Interviewer: What stands out at this site on the target, an alpha-ketoglutarate-dependent dioxygenase of the AlkB family from Gammaproteobacteria?

Designer: A loop phenylalanine, which the starting 74-residue minibinder surrounds with side chains from two helices. All structures and outcomes here are computed, and no binding has been measured.

Interviewer: The target sequence is: MAYCRTFEIETLAPNKEQLTADIWWQPKFLSSVCASQLFEQLKKEIIWEQPQIRMFGKMVRIPRLQAWYGDDSATYQYSGLTNQPHPWTDTLLALKTELAAYLQQPLNSVLINLYRDGEDSMGWHRDNEKELGERPLIVSISLGTPRRFLLKNRKTDERIERLLTPGSLLVMEGDSQEIWLHSVPKMKRVLSSRINLTFRYIHP

The starting binder is: MTKEEFKAALKKYLGMDDDEVEEILDEMGNVDIENLSEEILLEVIEIAYNRFGGSKDPEELAKAIKKFYEEVKK

Predicted starting complex, target first:
Amino acid sequence: MAYCRTFEIETLAPNKEQLTADIWWQPKFLSSVCASQLFEQLKKEIIWEQPQIRMFGKMVRIPRLQAWYGDDSATYQYSGLTNQPHPWTDTLLALKTELAAYLQQPLNSVLINLYRDGEDSMGWHRDNEKELGERPLIVSISLGTPRRFLLKNRKTDERIERLLTPGSLLVMEGDSQEIWLHSVPKMKRVLSSRINLTFRYIHP
Amino acid sequence: MTKEEFKAALKKYLGMDDDEVEEILDEMGNVDIENLSEEILLEVIEIAYNRFGGSKDPEELAKAIKKFYEEVKK
């Protein structure tokens, strides 16, 4: 169940690392027990998909599994179609509610990525959809196996790397998506799975 | 041009580093490097410029793109 008490414990003495002016990381946001329970529960309850995208003249499957949950109003317009998330599960809603209270900011959607093993990845990108608005708040919870997370400054080529461990919270805010690219590279020796939960606010 | 010459051109003219070059080549997959269509070349340039290269001086970038295109097209 997602009713872990770690929120209270983690807020008393949080070990926050400021990675950039607008990006910070809290390695022990959820307890190990809570993170493990969440991982197993979400792996079972989430309806996973593997979307295709067009790259260099052909359709390719993204190198991970994905799911999208949120409020009914958290919709996207893409290619003339309105895309709608799955309704919150009890687990995802509870976590969203705790995160919104912890950050004192509204959240209405979660994009979930499952990296099945170290061959799954996410290339360099920014979260820059127009429905996110300016200066979006991007709130990421990592579960399961640790994975490398890379940041690269678009202007200076400065690089930052962290190993995102289970139960950790990564927050990107302010001008982060204008300044920094991020990625989750392949890690060939990794044989187990990672779930990443990315909470955002989608403006209708 | 050969695959190795293409990699060198990406680095030399578009300023890409090794991991960026590997990412683009991975995404290109089985595309025939020796017979690149103009559409694919423009997609490579767009990725290099918009995904990776947002800090470049526009005048210098335009010169680099022109030289890259000319090198690949002979």

How do they meet?

Designer: That phenylalanine is the target's F56, contacted by binder residues E27, M28, I40, E43, V44 and I47. The binder's E23, R51 and F52 meet target W124, while its D17, D19 and E20 pair with target R159 or K152. Each candidate carries binder substitutions and is compared with the parent, the best design so far.

Interviewer: What do E27F, N30Q and G53L do?

Designer: The candidate scores far below the parent. In helix 2, E27 lies against target M55 and F56, while loop residues N30 and G53 graze the target. An aromatic ring might suit that greasy patch, but the candidate has no reliable placement, so its contacts are unknown.

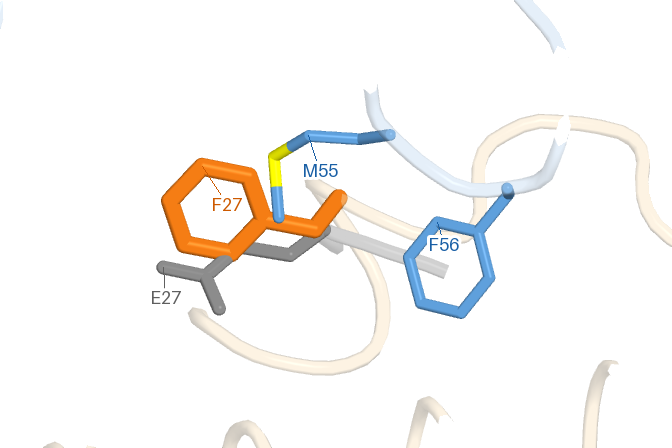
E27F beside target M55 and F56, with the old side chain gray, the new one orange and target residues blue. Dashes in these pictures mark polar contacts in a single prediction; only those that persist from model to model count as bonds in the text.

Interviewer: And D17N, V44T and F52L?

Designer: The modelled interaction gets much weaker, and the pose is uncertain. D17N removes the charge that pairs with target R159, V44T puts a hydroxyl beside target F56, and F52L takes a ring away from target W124. Any could be costly.

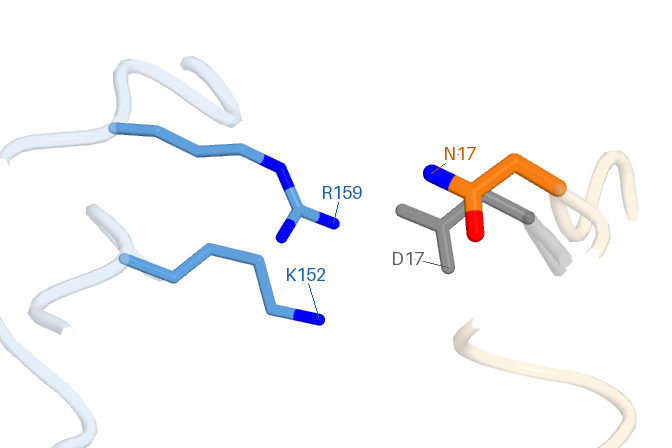
D17N overlaid on the parent's pose, with target K152 and R159.

Interviewer: How about E27L, E43A and R51Y?

Designer: Far below the parent, with no dependable pose. In helix 3, E43 hydrogen-bonds to the backbone of target F56, which alanine's side chain cannot do. The other substitutions alter residues touching target M55, F56 and W124, so the cause stays open.

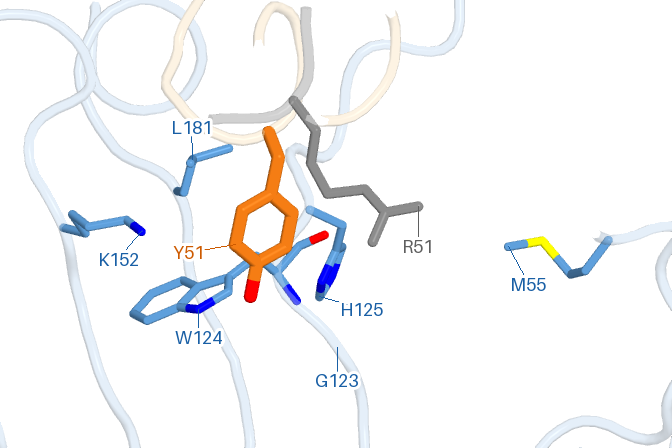
R51Y overlaid on the parent's pose, with target residues including W124 and H125.

Interviewer: What follows from E23R, V44M and G54K?

Designer: A much weaker modelled interaction. E23 hydrogen-bonds to the backbone of target W124, and arginine reverses its charge. Lysine adds positive charge near target R154, and methionine may crowd target F56. With no settled pose, these are only inferences.

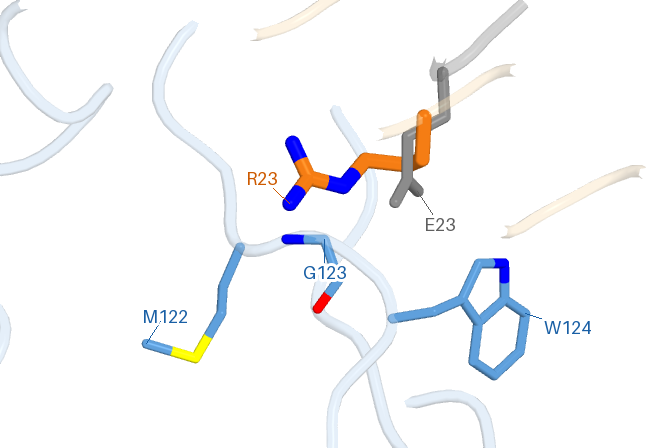
E23R with target M122, G123 and W124.

Interviewer: Where do D17G, D19E and I47Y land?

Designer: Far below the parent, and the placement is unresolved. Both aspartates form salt bridges with target R159; glutamate keeps that possibility and glycine removes it. Tyrosine may also be too bulky beside target F56.

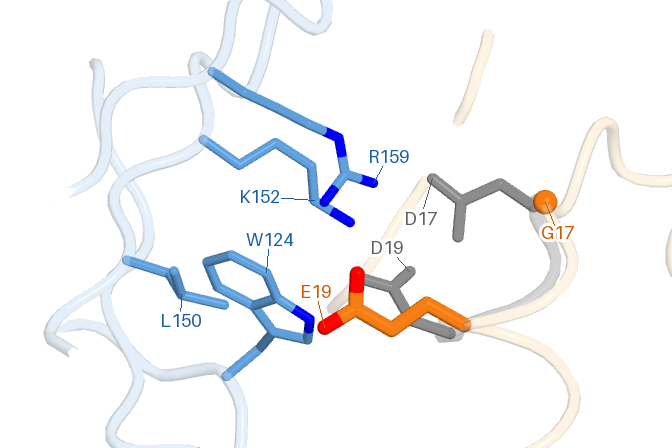
D19E and D17G overlaid on the parent's pose, with target W124, K152 and R159.

Interviewer: What about D19E with E27M and G54V?

Designer: This scores below the parent. The acid facing target R159 lengthens, the side chain against target M55 and F56 turns hydrophobic, and the loop near target R154 probably stiffens. No trustworthy pose emerges to explain the drop.

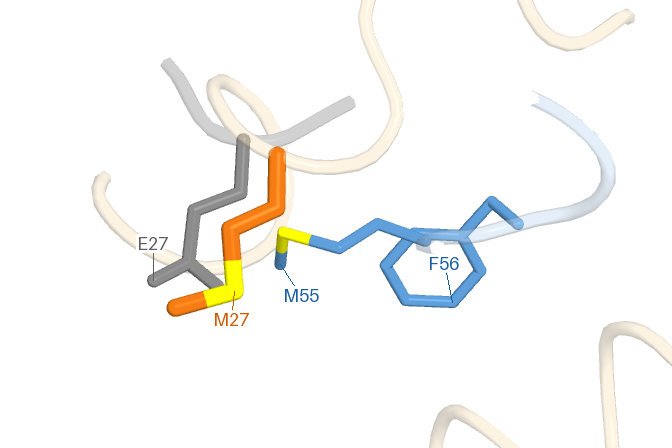
E27M with target M55 and F56.

Interviewer: And D19E with I24L?

Designer: The modelled interaction weakens sharply, and the pose is in doubt. Both changes are conservative, one at the salt bridge to target R159 and one at the edge of target F56. The contacts offer no explanation.

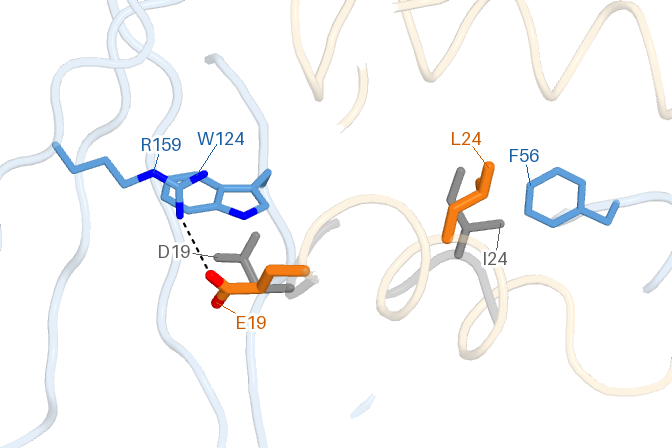
D19E and I24L with target F56, W124 and R159.

Interviewer: What happens with A9L, N30D and L61Y?

Designer: The candidate scores below the parent and sits differently on the target. Position 30 loses its faint touch on target K58. Positions 9 and 61, in helices 1 and 4, make no lasting target contact before or after, so any effect is probably indirect.

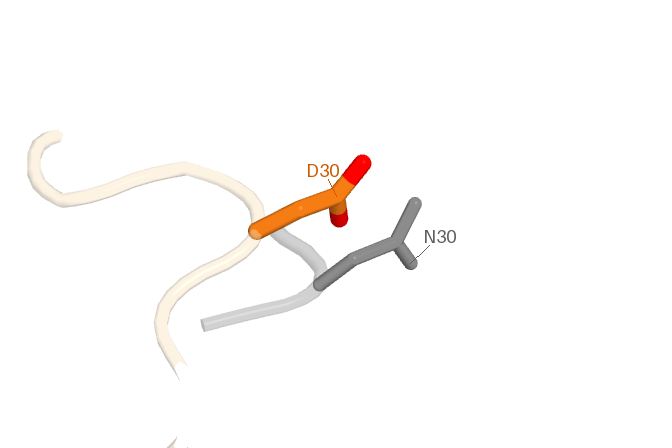
N30D with the parent overlaid on the new pose, and no target residue near enough to draw.

Interviewer: Take E23D, I47K and G53L.

Designer: They score far below the parent, without a credible pose. Aspartate may be too short to reach the backbone of target W124, and lysine puts a charge into the hydrophobic cluster around target F56. Leucine also restricts the loop near target R154.

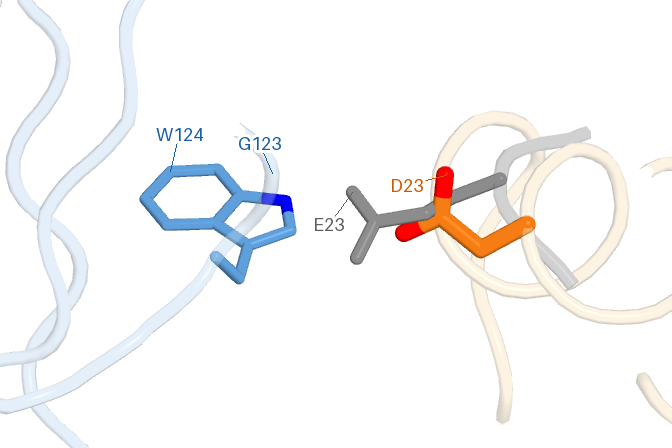
E23D overlaid on the parent's pose, with target G123 and W124.

Interviewer: How do D19L, G53Q and G54Y fare?

Designer: The modelled interaction gets weaker, with uncertain placement. Leucine cannot keep the salt bridge to target R159, and replacing both glycines may hinder the loop's turn beside target R154.

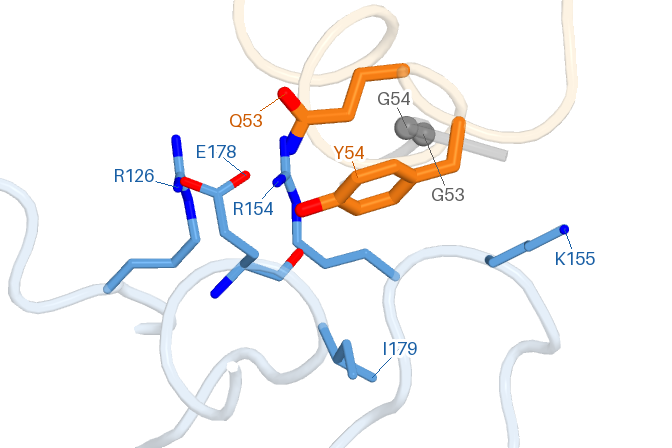
G54Y and G53Q overlaid on the parent's pose, with target residues including R154 and E178.

Interviewer: And M28Y, I47W and N50E?

Designer: Far below the parent, so the starting design stays. M28 and I47 both touch target F56, and two large rings might overfill that space. N50 only brushes target R154. No firm pose is available to separate their effects.

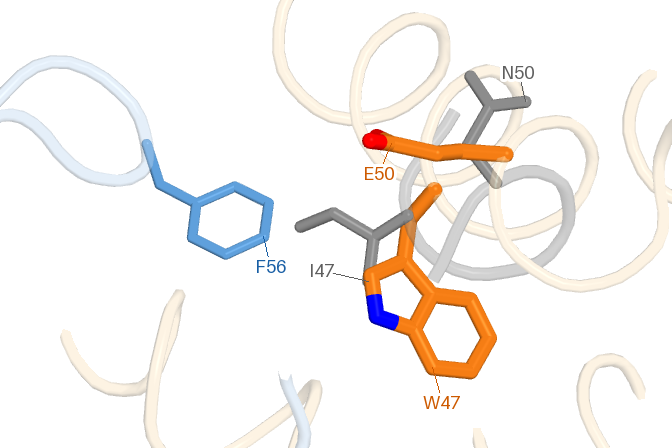
N50E and I47W overlaid on the parent's pose, with target F56.

Interviewer: What comes of D19E, E23Q and R51Q?

Designer: The modelled interaction gets stronger, and this becomes the parent. E19 keeps the salt bridge to target R159 and now also touches and hydrogen-bonds to target W124, plausibly through its longer reach. Q23 keeps the backbone hydrogen bond to target W124, so that bond needs no charge. Q51 trades arginine's contact with that ring for light touches around target H125 and R126. The binder also gains backbone hydrogen bonds from M28 to target K58 and from N50 to target R126. D19E appears in losing candidates too, so the credit goes to the combination.

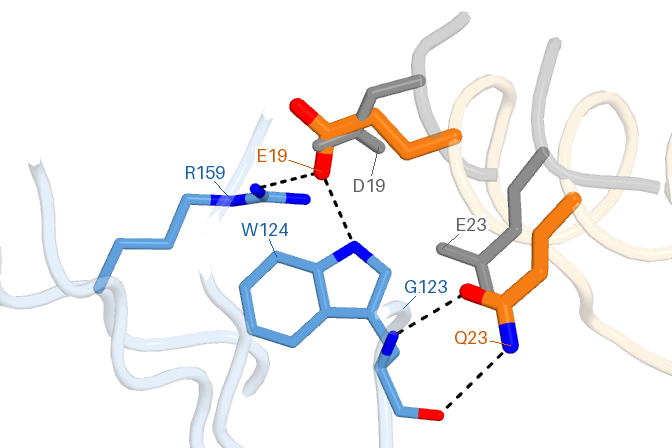
D19E and E23Q with target G123, W124 and R159.

Interviewer: What do Q23Y, V31W and I40M give?

Designer: A candidate far below the new parent, with no convincing pose. Tyrosine replaces the amide bonded to the backbone of target W124, while the other two add bulk or length around target F56. Crowding is a possible cause.

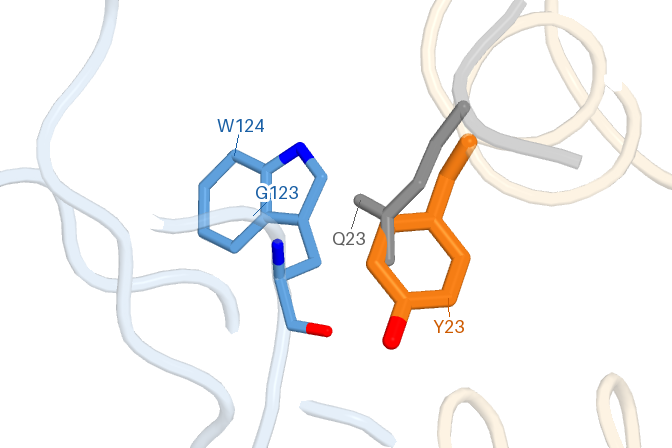
Q23Y overlaid on the parent's pose, with target G123 and W124.

Interviewer: How about G54V and I65V?

Designer: The pair scores above the parent and is carried forward. V54 lightly touches target R154, where glycine has no steady contact in this parent, and position 65 in helix 4 makes none either way. Binder Q51 gains a backbone-to-backbone hydrogen bond with target R126. Valine may steady the nearby loop, though neither substitution is tested alone.

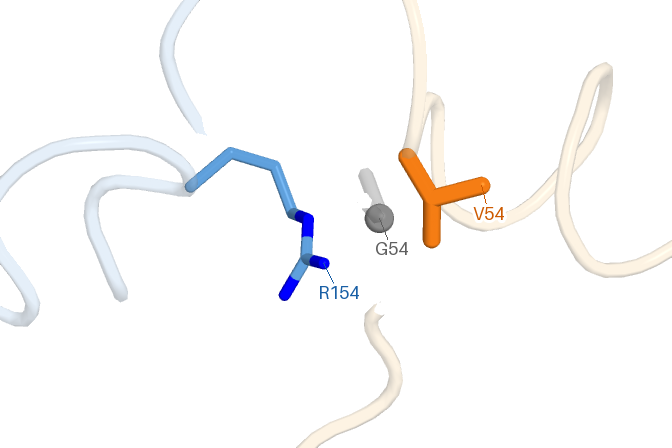
G54V with target R154.

Interviewer: And E20L with E27M?

Designer: The modelled interaction strengthens, making this the parent. Position 20 gives up salt bridges to target K152 and R154 and rests against target W124 and L181 instead. M27 keeps the contacts with target M55 and F56, now without a charge. Both suggest that hydrophobic side chains suit these patches. Binder D17 gains contact with target K152, and the backbone hydrogen bond to target R154 passes from binder G15 to G53. Binder I24 and F52 lose close contact with target F56 and L181, respectively.

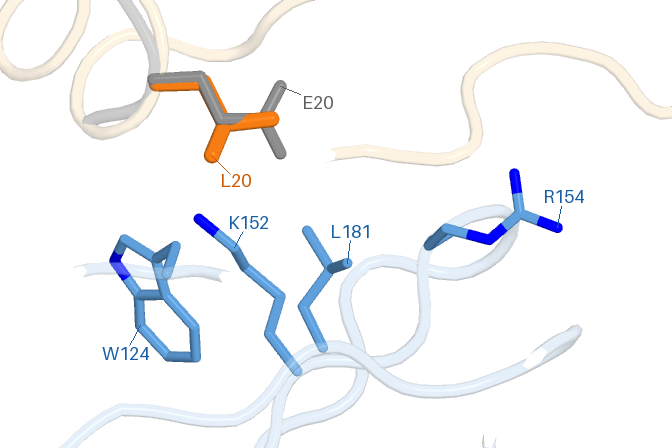
E20L with target W124, K152, R154 and L181.

Interviewer: What is the effect of M27A and Q51E?

Designer: The candidate falls far below the parent and has no reliable pose. Alanine offers target M55 and F56 much less surface. In the parent, Q51 lies against target H125 and hydrogen-bonds to the backbone of target W124; glutamate lacks the amide donor that bond may need.

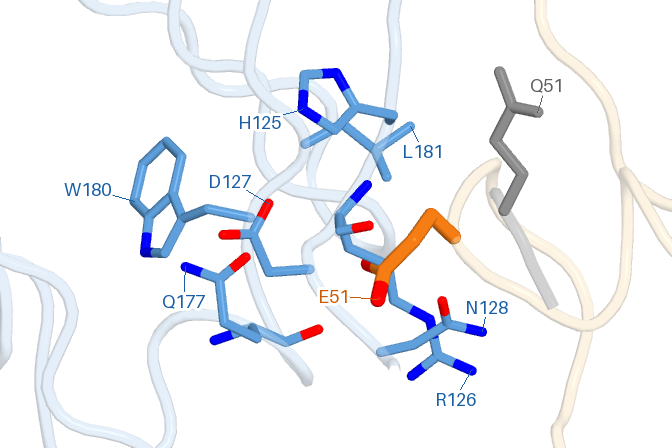
Q51E overlaid on the parent's pose, with target H125, R126 and N128.

Interviewer: And I24L with Y69I?

Designer: This scores about level with the parent, which stays. L24 meets target F56 more closely than isoleucine does, while position 69 in helix 4 has no steady target contact either way. The added contact brings no clear predicted gain.

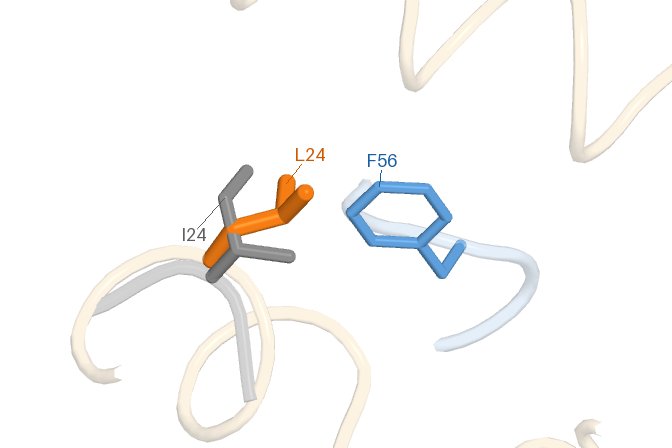
I24L with target F56.

Interviewer: Which design comes out best overall?

Designer: The one carrying D19E, E20L, E23Q, E27M, R51Q, G54V and I65V. It scores far above the start, with a confidently predicted interface. Its sequence is: MTKEEFKAALKKYLGMDDELVEQILDMMGNVDIENLSEEILLEVIEIAYNQFGVSKDPEELAKAVKKFYEEVKK

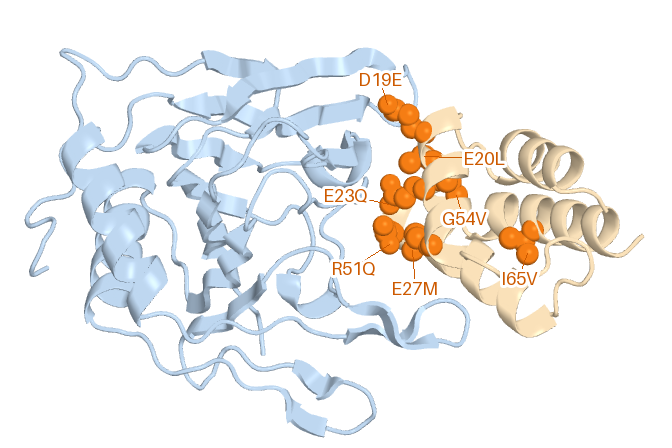
The final complex, with the target pale blue, the binder pale orange and changed side chains as orange spheres.

Interviewer: What does this target want from a binder?

Designer: The predictions favor aliphatic side chains around target F56, at binder positions 27, 28, 40, 44 and 47, with E43 bonding to its backbone. Around target W124 they favor hydrophobic L20 and F52, plus glutamines at 23 and 51 that reach the target backbone. Acids at 17 and 19 pair with target K152 and R159, and binder residues 49 to 51 form backbone hydrogen bonds with target R126.

The predictions disfavor candidates that add large rings or lysine around target F56, remove those acids, or put arginine, aspartate or tyrosine at 23. Those warnings come from grouped substitutions, and context matters: D19E, E27M and G54V lose together in the starting design, yet all three belong to the best one.